Antibody variants against a CdiI immunity protein domain-containing protein

The target is a CdiI immunity protein domain-containing protein, shown without chain prefixes: MTVPTYSVADRFASWERLICRLEPGWDGDDFYPISAYDNDLDSRDALDQVMRALPEEANEGPLGQLLARLDTRFRAATVPDPELSLRPWVRPTTERPEEELGEWWKRKPVRVPWPE

The starting antibody Fv, with heavy (H:) and light (L:) chains each numbered sequentially: VH: QVQLPESGPRLVKPSETLSLTCSVSGESVTKRGAFWTWIRQHPGKGLEWIGNIFSDGLTYYSPSLKTRLTISIDTSKNQFYLRLNSATAADTAVYYCARATVGLFDIFTITILMEVWGQGTTVTVSS VL: DIVMTQSPLSLPVTPGEPASISCRSSQSLVNSEGHSYLDWYLQKPGQSPQLLIYLASNRASGVPDRFSGSGSGTYFTLKISRVEAEDVGVYYCMQNLEYPFTFGQGTKVEIK

Predicted starting complex, target first:
Amino acid sequence: MTVPTYSVADRFASWERLICRLEPGWDGDDFYPISAYDNDLDSRDALDQVMRALPEEANEGPLGQLLARLDTRFRAATVPDPELSLRPWVRPTTERPEEELGEWWKRKPVRVPWPE
Amino acid sequence: QVQLPESGPRLVKPSETLSLTCSVSGESVTKRGAFWTWIRQHPGKGLEWIGNIFSDGLTYYSPSLKTRLTISIDTSKNQFYLRLNSATAADTAVYYCARATVGLFDIFTITILMEVWGQGTTVTVSS
Amino acid sequence: DIVMTQSPLSLPVTPGEPASISCRSSQSLVNSEGHSYLDWYLQKPGQSPQLLIYLASNRASGVPDRFSGSGSGTYFTLKISRVEAEDVGVYYCMQNLEYPFTFGQGTKVEIK
Repeated sequence: MTVPTYSVADRFASWERLICRLEPGWDGDDFYPISAYDNDLDSRDALDQVMRALPEEANEGPLGQLLARLDTRFRAATVPDPELSLRPWVRPTTERPEEELGEWWKRKPVRVPWPE
Repeated sequence: QVQLPESGPRLVKPSETLSLTCSVSGESVTKRGAFWTWIRQHPGKGLEWIGNIFSDGLTYYSPSLKTRLTISIDTSKNQFYLRLNSATAADTAVYYCARATVGLFDIFTITILMEVWGQGTTVTVSS
Repeated sequence: DIVMTQSPLSLPVTPGEPASISCRSSQSLVNSEGHSYLDWYLQKPGQSPQLLIYLASNRASGVPDRFSGSGSGTYFTLKISRVEAEDVGVYYCMQNLEYPFTFGQGTKVEIK
């Protein structure tokens, strides 16, 4: 999947909606399997690729600021997962060494949004 | 004032490797906000995108060429390269390198603009 | 792969008159924000291609306002309101919505 010729807005919306699902106030009742969680983390990878392709100034611009705010909320709704305990169900589409993975792959929700 | 001269052998024998260099001047190949592209133009025909490489080494290749194609970058020489194995007469073309500018048109729409092109170099694959 | 089809392939023009070139894509080029990922290039004789129009309708820096692009989705038009001698060359549409990026066959504009 490519930098960056399709909807940044859709991937941003997916990331925001995932974060809302993880937070205590979520009142939705739609079906949300673990594969949807995996897909939502892939959306954050895509946003990371977009930010890497843009000029560095974009980190401090409106898109970068919005991402930083969302990432802060994600961190607050998750805990570190150094054992990668959600594998094999949750893994990036493109495998990379662990040190190159975005932090979202190395954390797990405090409150899981999917059925067992 | 970015300039992108292409260089390399103009004649390549069939089955040998077609190798080209794009020398970048006027900015670093490591600068974010750009990626580096190869495009070719067959005799009497139109343009064909070959592939591109980002400053961090990520590559994307045309599916039709992928099995024979390598694009690489050398940050110390400020160059990027095209290597196409097992050349055939079908690879005869003018080869261009280009700089693609990556930007935001608005907060959520990415643009890719191939604004700077090299002058082109003709490669003939012939016995 | 997205196929780009241009019409006409050859366009003889008289200086001072308008010209119009069309481009059709095999799939919609619209993203979720409503922007079409369609660019136009001009390759003048003996030169490298140069960008004219991006996102269907936006002129690149330094491009005269006699050039305009329009269209959305799968059908696009490049217009030159009054052709000048320096406008001769081959015009290409290109999509950059998804890899592989693909060009139309080109439209050769020449003085008749």

All structures and changes in binding described here come from prediction, not experiment.

1. H:F108I with L:L97N is computed to be highly unfavorable. In the starting design, H:F108 in CDR-H3 lies against a nonpolar helical patch formed by the target's V8, A9, F12 and L63, while the backbone of L:L97 in CDR-L3 hydrogen-bonds to T5. The variant cannot be placed reliably on the target. Isoleucine may be too small for the patch, but either substitution could be responsible.

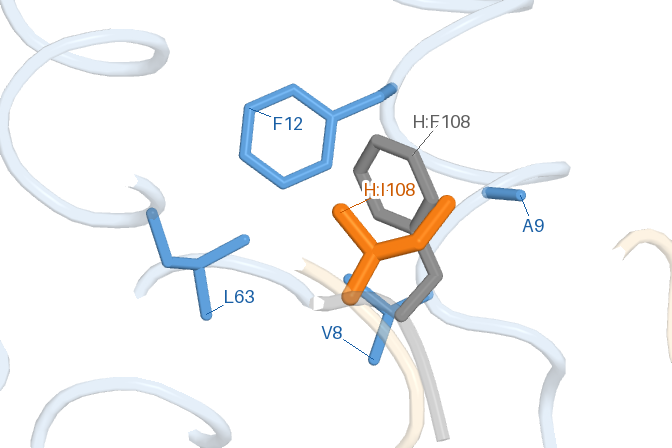
H:F108I beside V8, A9, F12 and L63, with the old side chain gray, the new one orange and target residues blue. Throughout, dashed lines are the polar contacts of just the one model drawn; the description keeps to bonds found in a majority of the models.

2. H:Y60N, in CDR-H2, gives a better predicted binder. Tyrosine rests on T2, whereas asparagine only grazes M1 and T2. Other residues take up new contacts, H:F35 with V3, H:L58 with M1 and H:V102 with L54, although H:I110 leaves V8. Removing the bulky ring may let the target's N-terminus settle more comfortably. This variant becomes the running best.

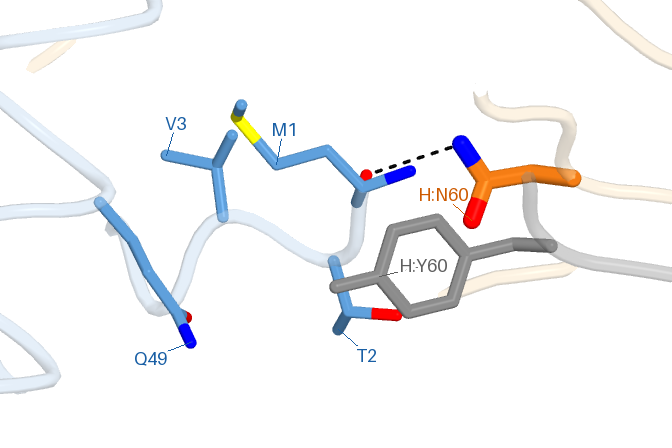
H:Y60N with target residues M1, T2, V3 and Q49.

3. Combining H:G33A, H:F54I and L:S32E is expected to reduce affinity sharply. The backbone hydrogen bond between H:G33 in CDR-H1 and A53 gives way to an alanine contact with P55. H:F54 in CDR-H2 touches M1 and A53, but isoleucine finds no lasting partner. In CDR-L1, L:E32 reaches A9 while bringing its negative charge near D10. Any of these could contribute, and a new salt bridge from H:D56 to R52 does not compensate.

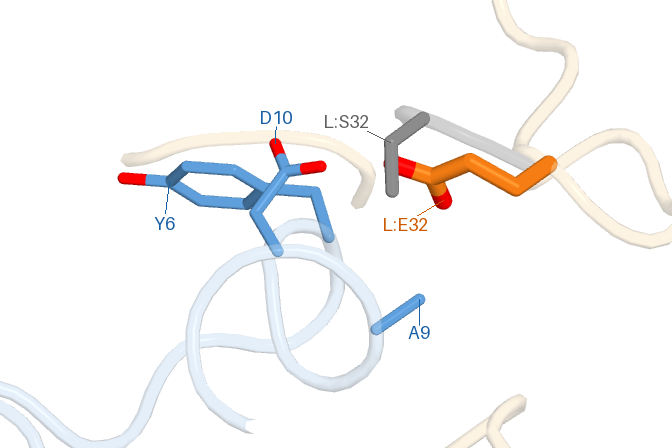
L:S32E with target residues Y6, A9 and D10.

4. H:F108R alone yields a much poorer predicted binder. No dependable bound arrangement emerges to replace the phenylalanine's contacts with V8, A9, F12 and L63. The likely reason is that arginine sets a charge, costly to strip of water, against a surface suited to a hydrophobic ring.

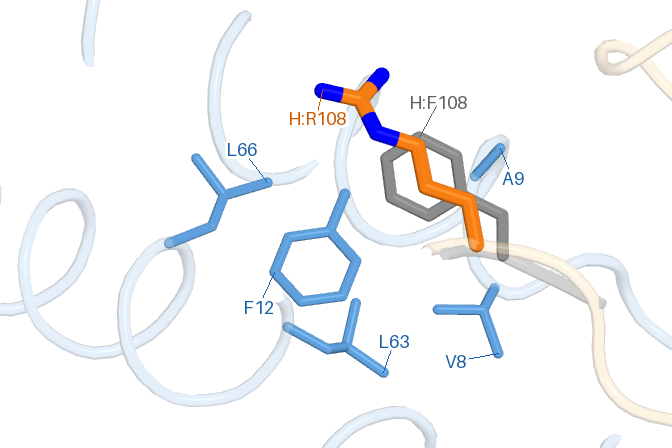
H:F108R with target residues V8, A9, F12, L63 and L66.

5. H:I110T, in CDR-H3, is computed to be unfavorable. Isoleucine contacts T5, V50 and L54; threonine trades these contacts for a hydrogen bond to the T5 backbone. Polar interactions also appear elsewhere, including an H:R32 salt bridge with E56, while contacts with M1 and V3 are lost. The added bonds apparently do not repay the loss of nonpolar packing.

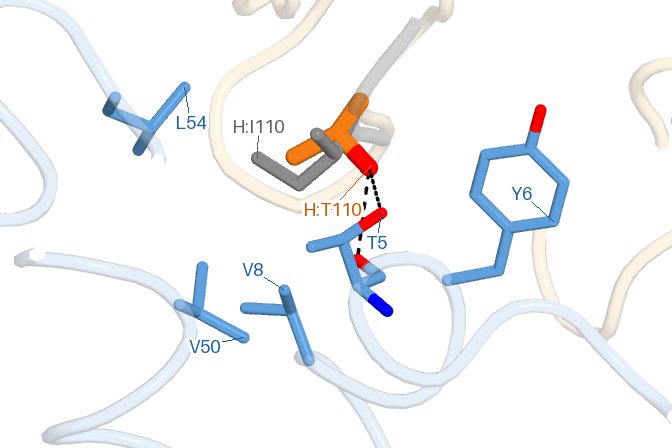
H:I110T with target residues T5, Y6, V8, V50 and L54.

6. Together, H:F54N and H:F108M are expected to reduce affinity. Asparagine gives up the ring's contacts with M1 and A53. Methionine keeps A9, F12 and L63 but misses V8. A flexible hydrophobic chain thus seems a partial stand-in for H:F108, though its cost cannot be separated from that of H:F54N.

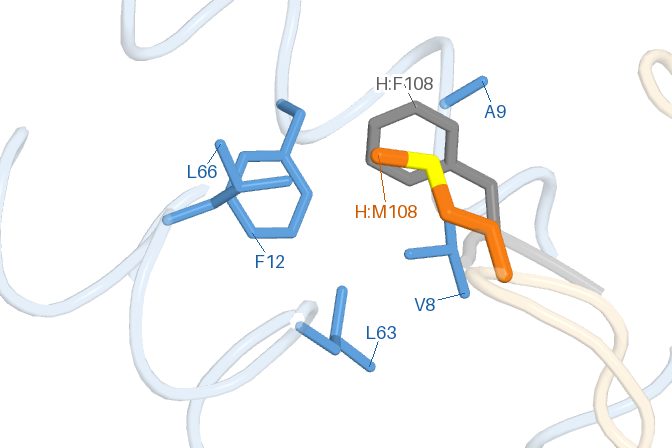
H:F108M with target residues V8, A9, F12, L63 and L66.

7. The variant carrying H:I107W and L:Y37N is a far poorer predicted binder. In the running best, H:I107 in CDR-H3 meets P62 and L66, and L:Y37 in CDR-L1 lies against T5 and hydrogen-bonds to its backbone. The modelled complex is now too uncertain to assign contacts. Tryptophan may crowd the helix, asparagine may fall short of T5, or both.

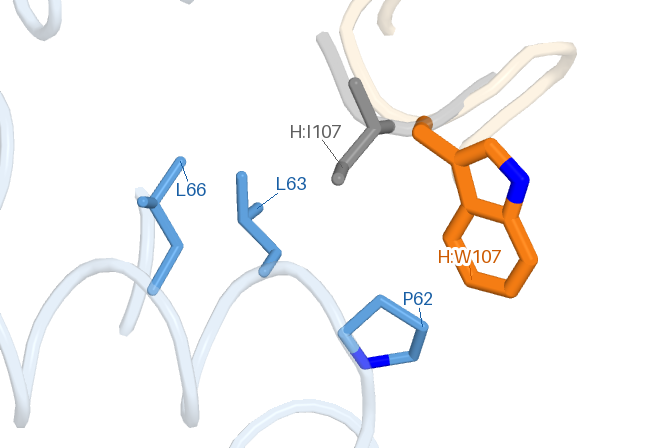
H:I107W with target residues P62, L63 and L66.

8. H:F54L, L:S32E and L:L97Y together are expected to enhance affinity. H:L54 keeps A53 but loses M1. Where serine only brushes the target, L:E32 packs against A9 and D10 despite the like charge, and L:E33 leaves A9. L:Y97 keeps the leucine's contact with Y6 and adds a backbone hydrogen bond to T5, while L:Y37 also gains Y6. A closer light-chain fit may explain the gain, but no substitution is isolated. All three pass into the running best.

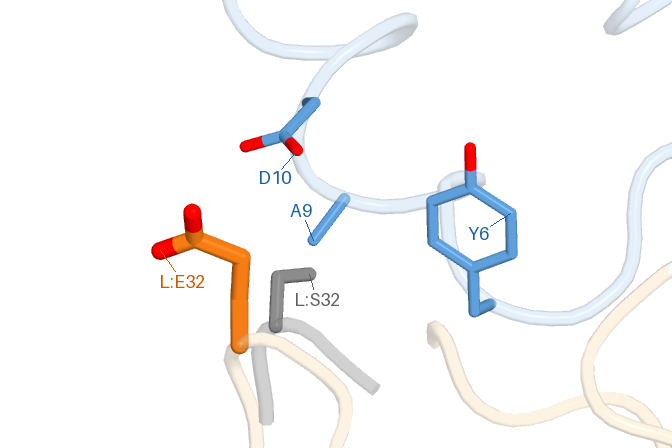
L:S32E with target residues Y6, A9 and D10.

9. Pairing H:F35A with the reversion H:L54F is computed to be favorable. Alanine in CDR-H1 relinquishes V3, and the restored H:F54 now covers both V3 and A53. Hydrogen bonds form from H:R32 to N59 and from L:Y99 to the V3 backbone, although H:I107 leaves P62 and L66. Removing one ring plausibly makes room for the other at V3. Both substitutions are carried forward.

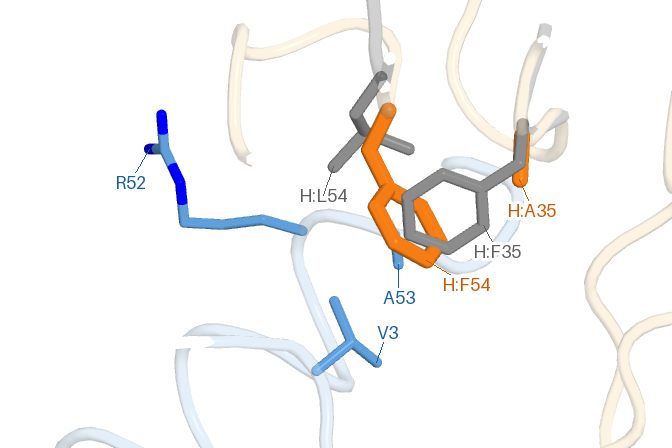
H:L54F and H:F35A with target residues V3, R52 and A53.

10. A poorer predicted binder results from H:F54L, H:G103S and L:Y37H. Leucine again contacts A53 without V3. Histidine loses the tyrosine's hydrogen bond to the T5 backbone and only skims T5 and Y6. H:S103 in CDR-H3, like the glycine, scarcely meets the target's L54. The hydrogen bonds gained in variant 9 also disappear. A looser hold on the N-terminal segment is a reasonable explanation.

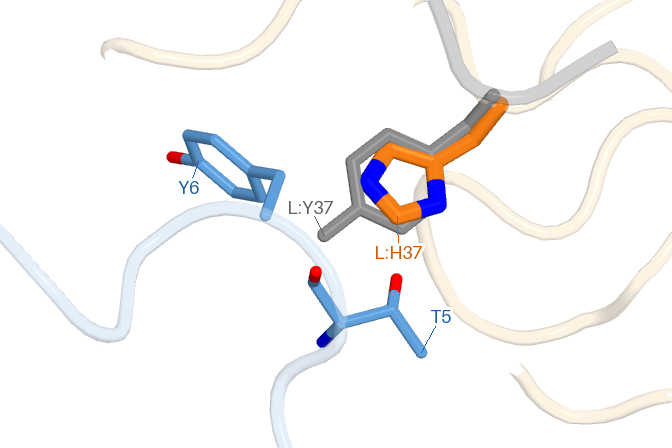
L:Y37H with target residues T5 and Y6.

11. H:R32G, H:F54Y and H:F108R are jointly computed to be very unfavorable. H:R32 in CDR-H1 hydrogen-bonds to N59 and to the backbone of M51, R52 and L54, and lies along P55 and E56; glycine retains just a faint touch on P55. H:Y54 exchanges V3 for a hydrogen bond to Y6, and H:R108 contacts only A9. Since H:F108R is already very costly in variant 4, the price of dismantling the H:R32 network remains unknown.

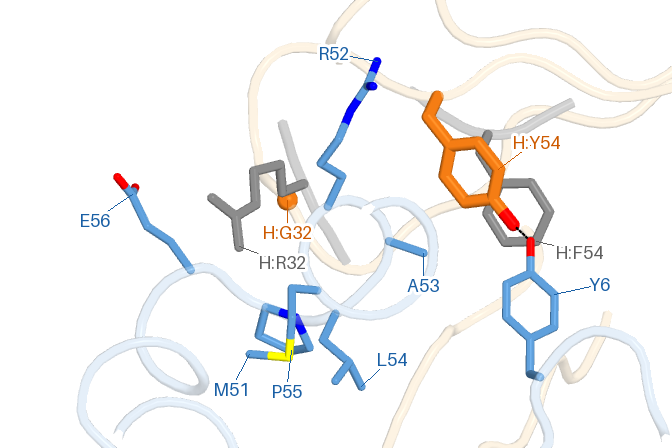
H:R32G and H:F54Y with target residues Y6, M51, R52, A53, L54, P55 and E56.

12. L:N31D with L:Y99F is expected to reduce affinity. In CDR-L1, aspartate keeps the asparagine's contact with Y6. In CDR-L3, L:Y99 packs against T2 and T5 and hydrogen-bonds to the V3 backbone, whereas phenylalanine hardly reaches V3. L:F101 also loses T5. The tyrosine hydroxyl may anchor the ring, though the added charge at L:D31 could matter too.

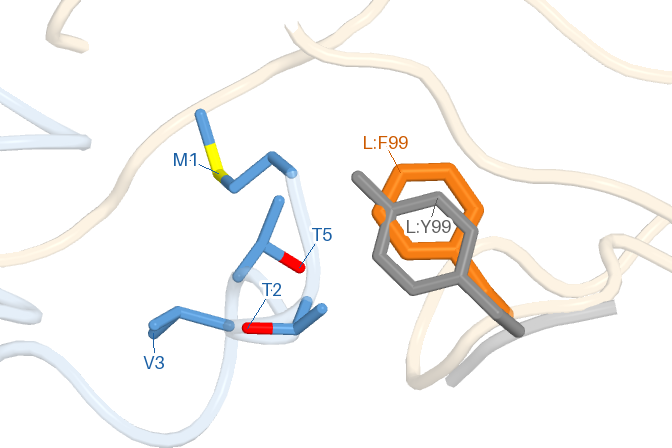
L:Y99F with target residues M1, T2, V3 and T5.

13. Introducing H:F54Y, H:D56N and L:Y99I produces a poorer predicted binder. H:Y54 preserves the contacts with V3 and A53. Neutral H:N56 in CDR-H2 forfeits the salt bridge to R52, L:I99 makes no persistent contact, and H:L104 leaves the target's L54 and L63. These losses suggest that H:D56N and L:Y99I matter more here than the added hydroxyl.

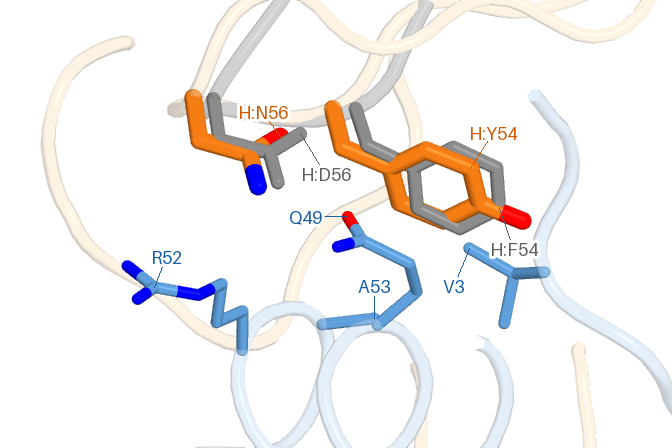
H:F54Y and H:D56N with target residues V3, Q49, R52 and A53.

14. On its own, L:Y97R is computed to be unfavorable. Arginine keeps both the backbone hydrogen bond to T5 and the packing against Y6, so its own contacts do not explain the result. The effect may be indirect: neighboring L:Y99 loses its bond to V3, L:F101 leaves T5, and H:L58 leaves Q49.

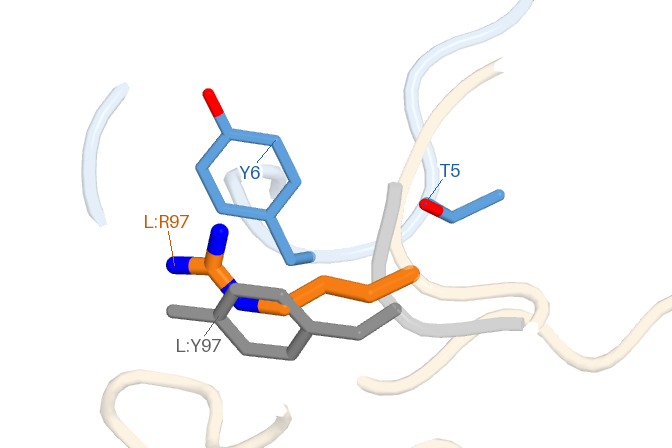
L:Y97R with target residues T5 and Y6.

15. H:G33S with L:Y97I is expected to reduce affinity greatly. L:I97 maintains the interactions with T5 and Y6. H:S33, like alanine in variant 3, touches P55 and loses the backbone hydrogen bond to A53. This repeated pattern suggests that even a small side chain obstructs the close approach of the backbones, although neither variant changes H:G33 alone.

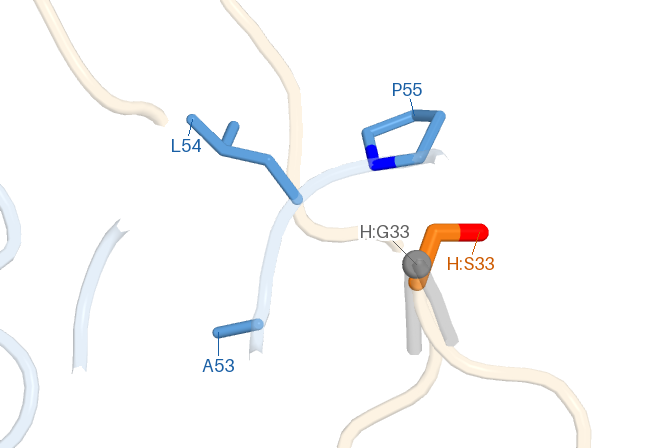
H:G33S with target residues A53, L54 and P55.

The best design overall is variant 9, a far better predicted binder than the start, with a confidently modelled interface. It carries H:F35A, H:Y60N, L:S32E and L:L97Y: VH: QVQLPESGPRLVKPSETLSLTCSVSGESVTKRGAAWTWIRQHPGKGLEWIGNIFSDGLTNYSPSLKTRLTISIDTSKNQFYLRLNSATAADTAVYYCARATVGLFDIFTITILMEVWGQGTTVTVSS VL: DIVMTQSPLSLPVTPGEPASISCRSSQSLVNEEGHSYLDWYLQKPGQSPQLLIYLASNRASGVPDRFSGSGSGTYFTLKISRVEAEDVGVYYCMQNYEYPFTFGQGTKVEIK

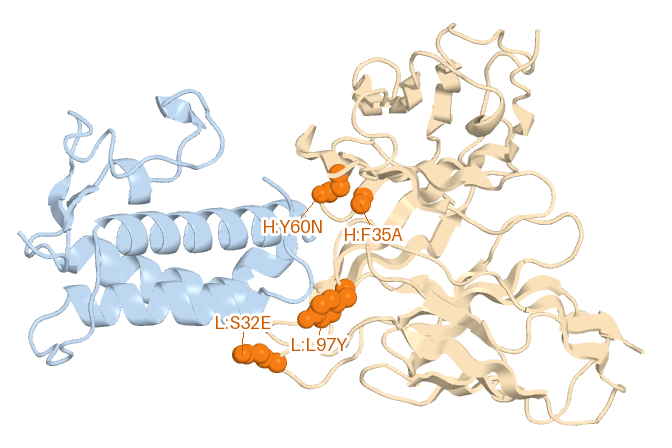
The final complex, with the target pale blue, the binder pale orange and side chains that differ from the start as orange spheres.

The predictions favor a hydrophobic CDR-H3, with phenylalanine at H:108 against V8, A9, F12 and L63, and isoleucine over threonine at H:110, flanked by the nonpolar H:V102, H:L104 and H:I107. Around target residues 51 to 59, they favor glycine at H:33 for backbone pairing with A53, alongside the hydrogen-bonding H:R32 and the acidic H:D56 opposite R52.

Along the target's N-terminal segment, the preferred pattern is tyrosine at L:37, L:97 and L:99, combining packing with hydrogen bonds to the target. Phenylalanine at H:54 covers V3 and A53 when paired with a small H:A35, and asparagine is preferred to tyrosine at H:60, where it hydrogen-bonds to T2. L:E32 is tolerated near D10, though its own benefit is unproven.

The clearest things to avoid, each predicted to weaken binding by itself, are arginine at H:108 or L:97 and threonine at H:110. Evidence from combined substitutions also argues against adding a side chain at H:33, neutralizing H:D56, or replacing the tyrosines at L:37 and L:99.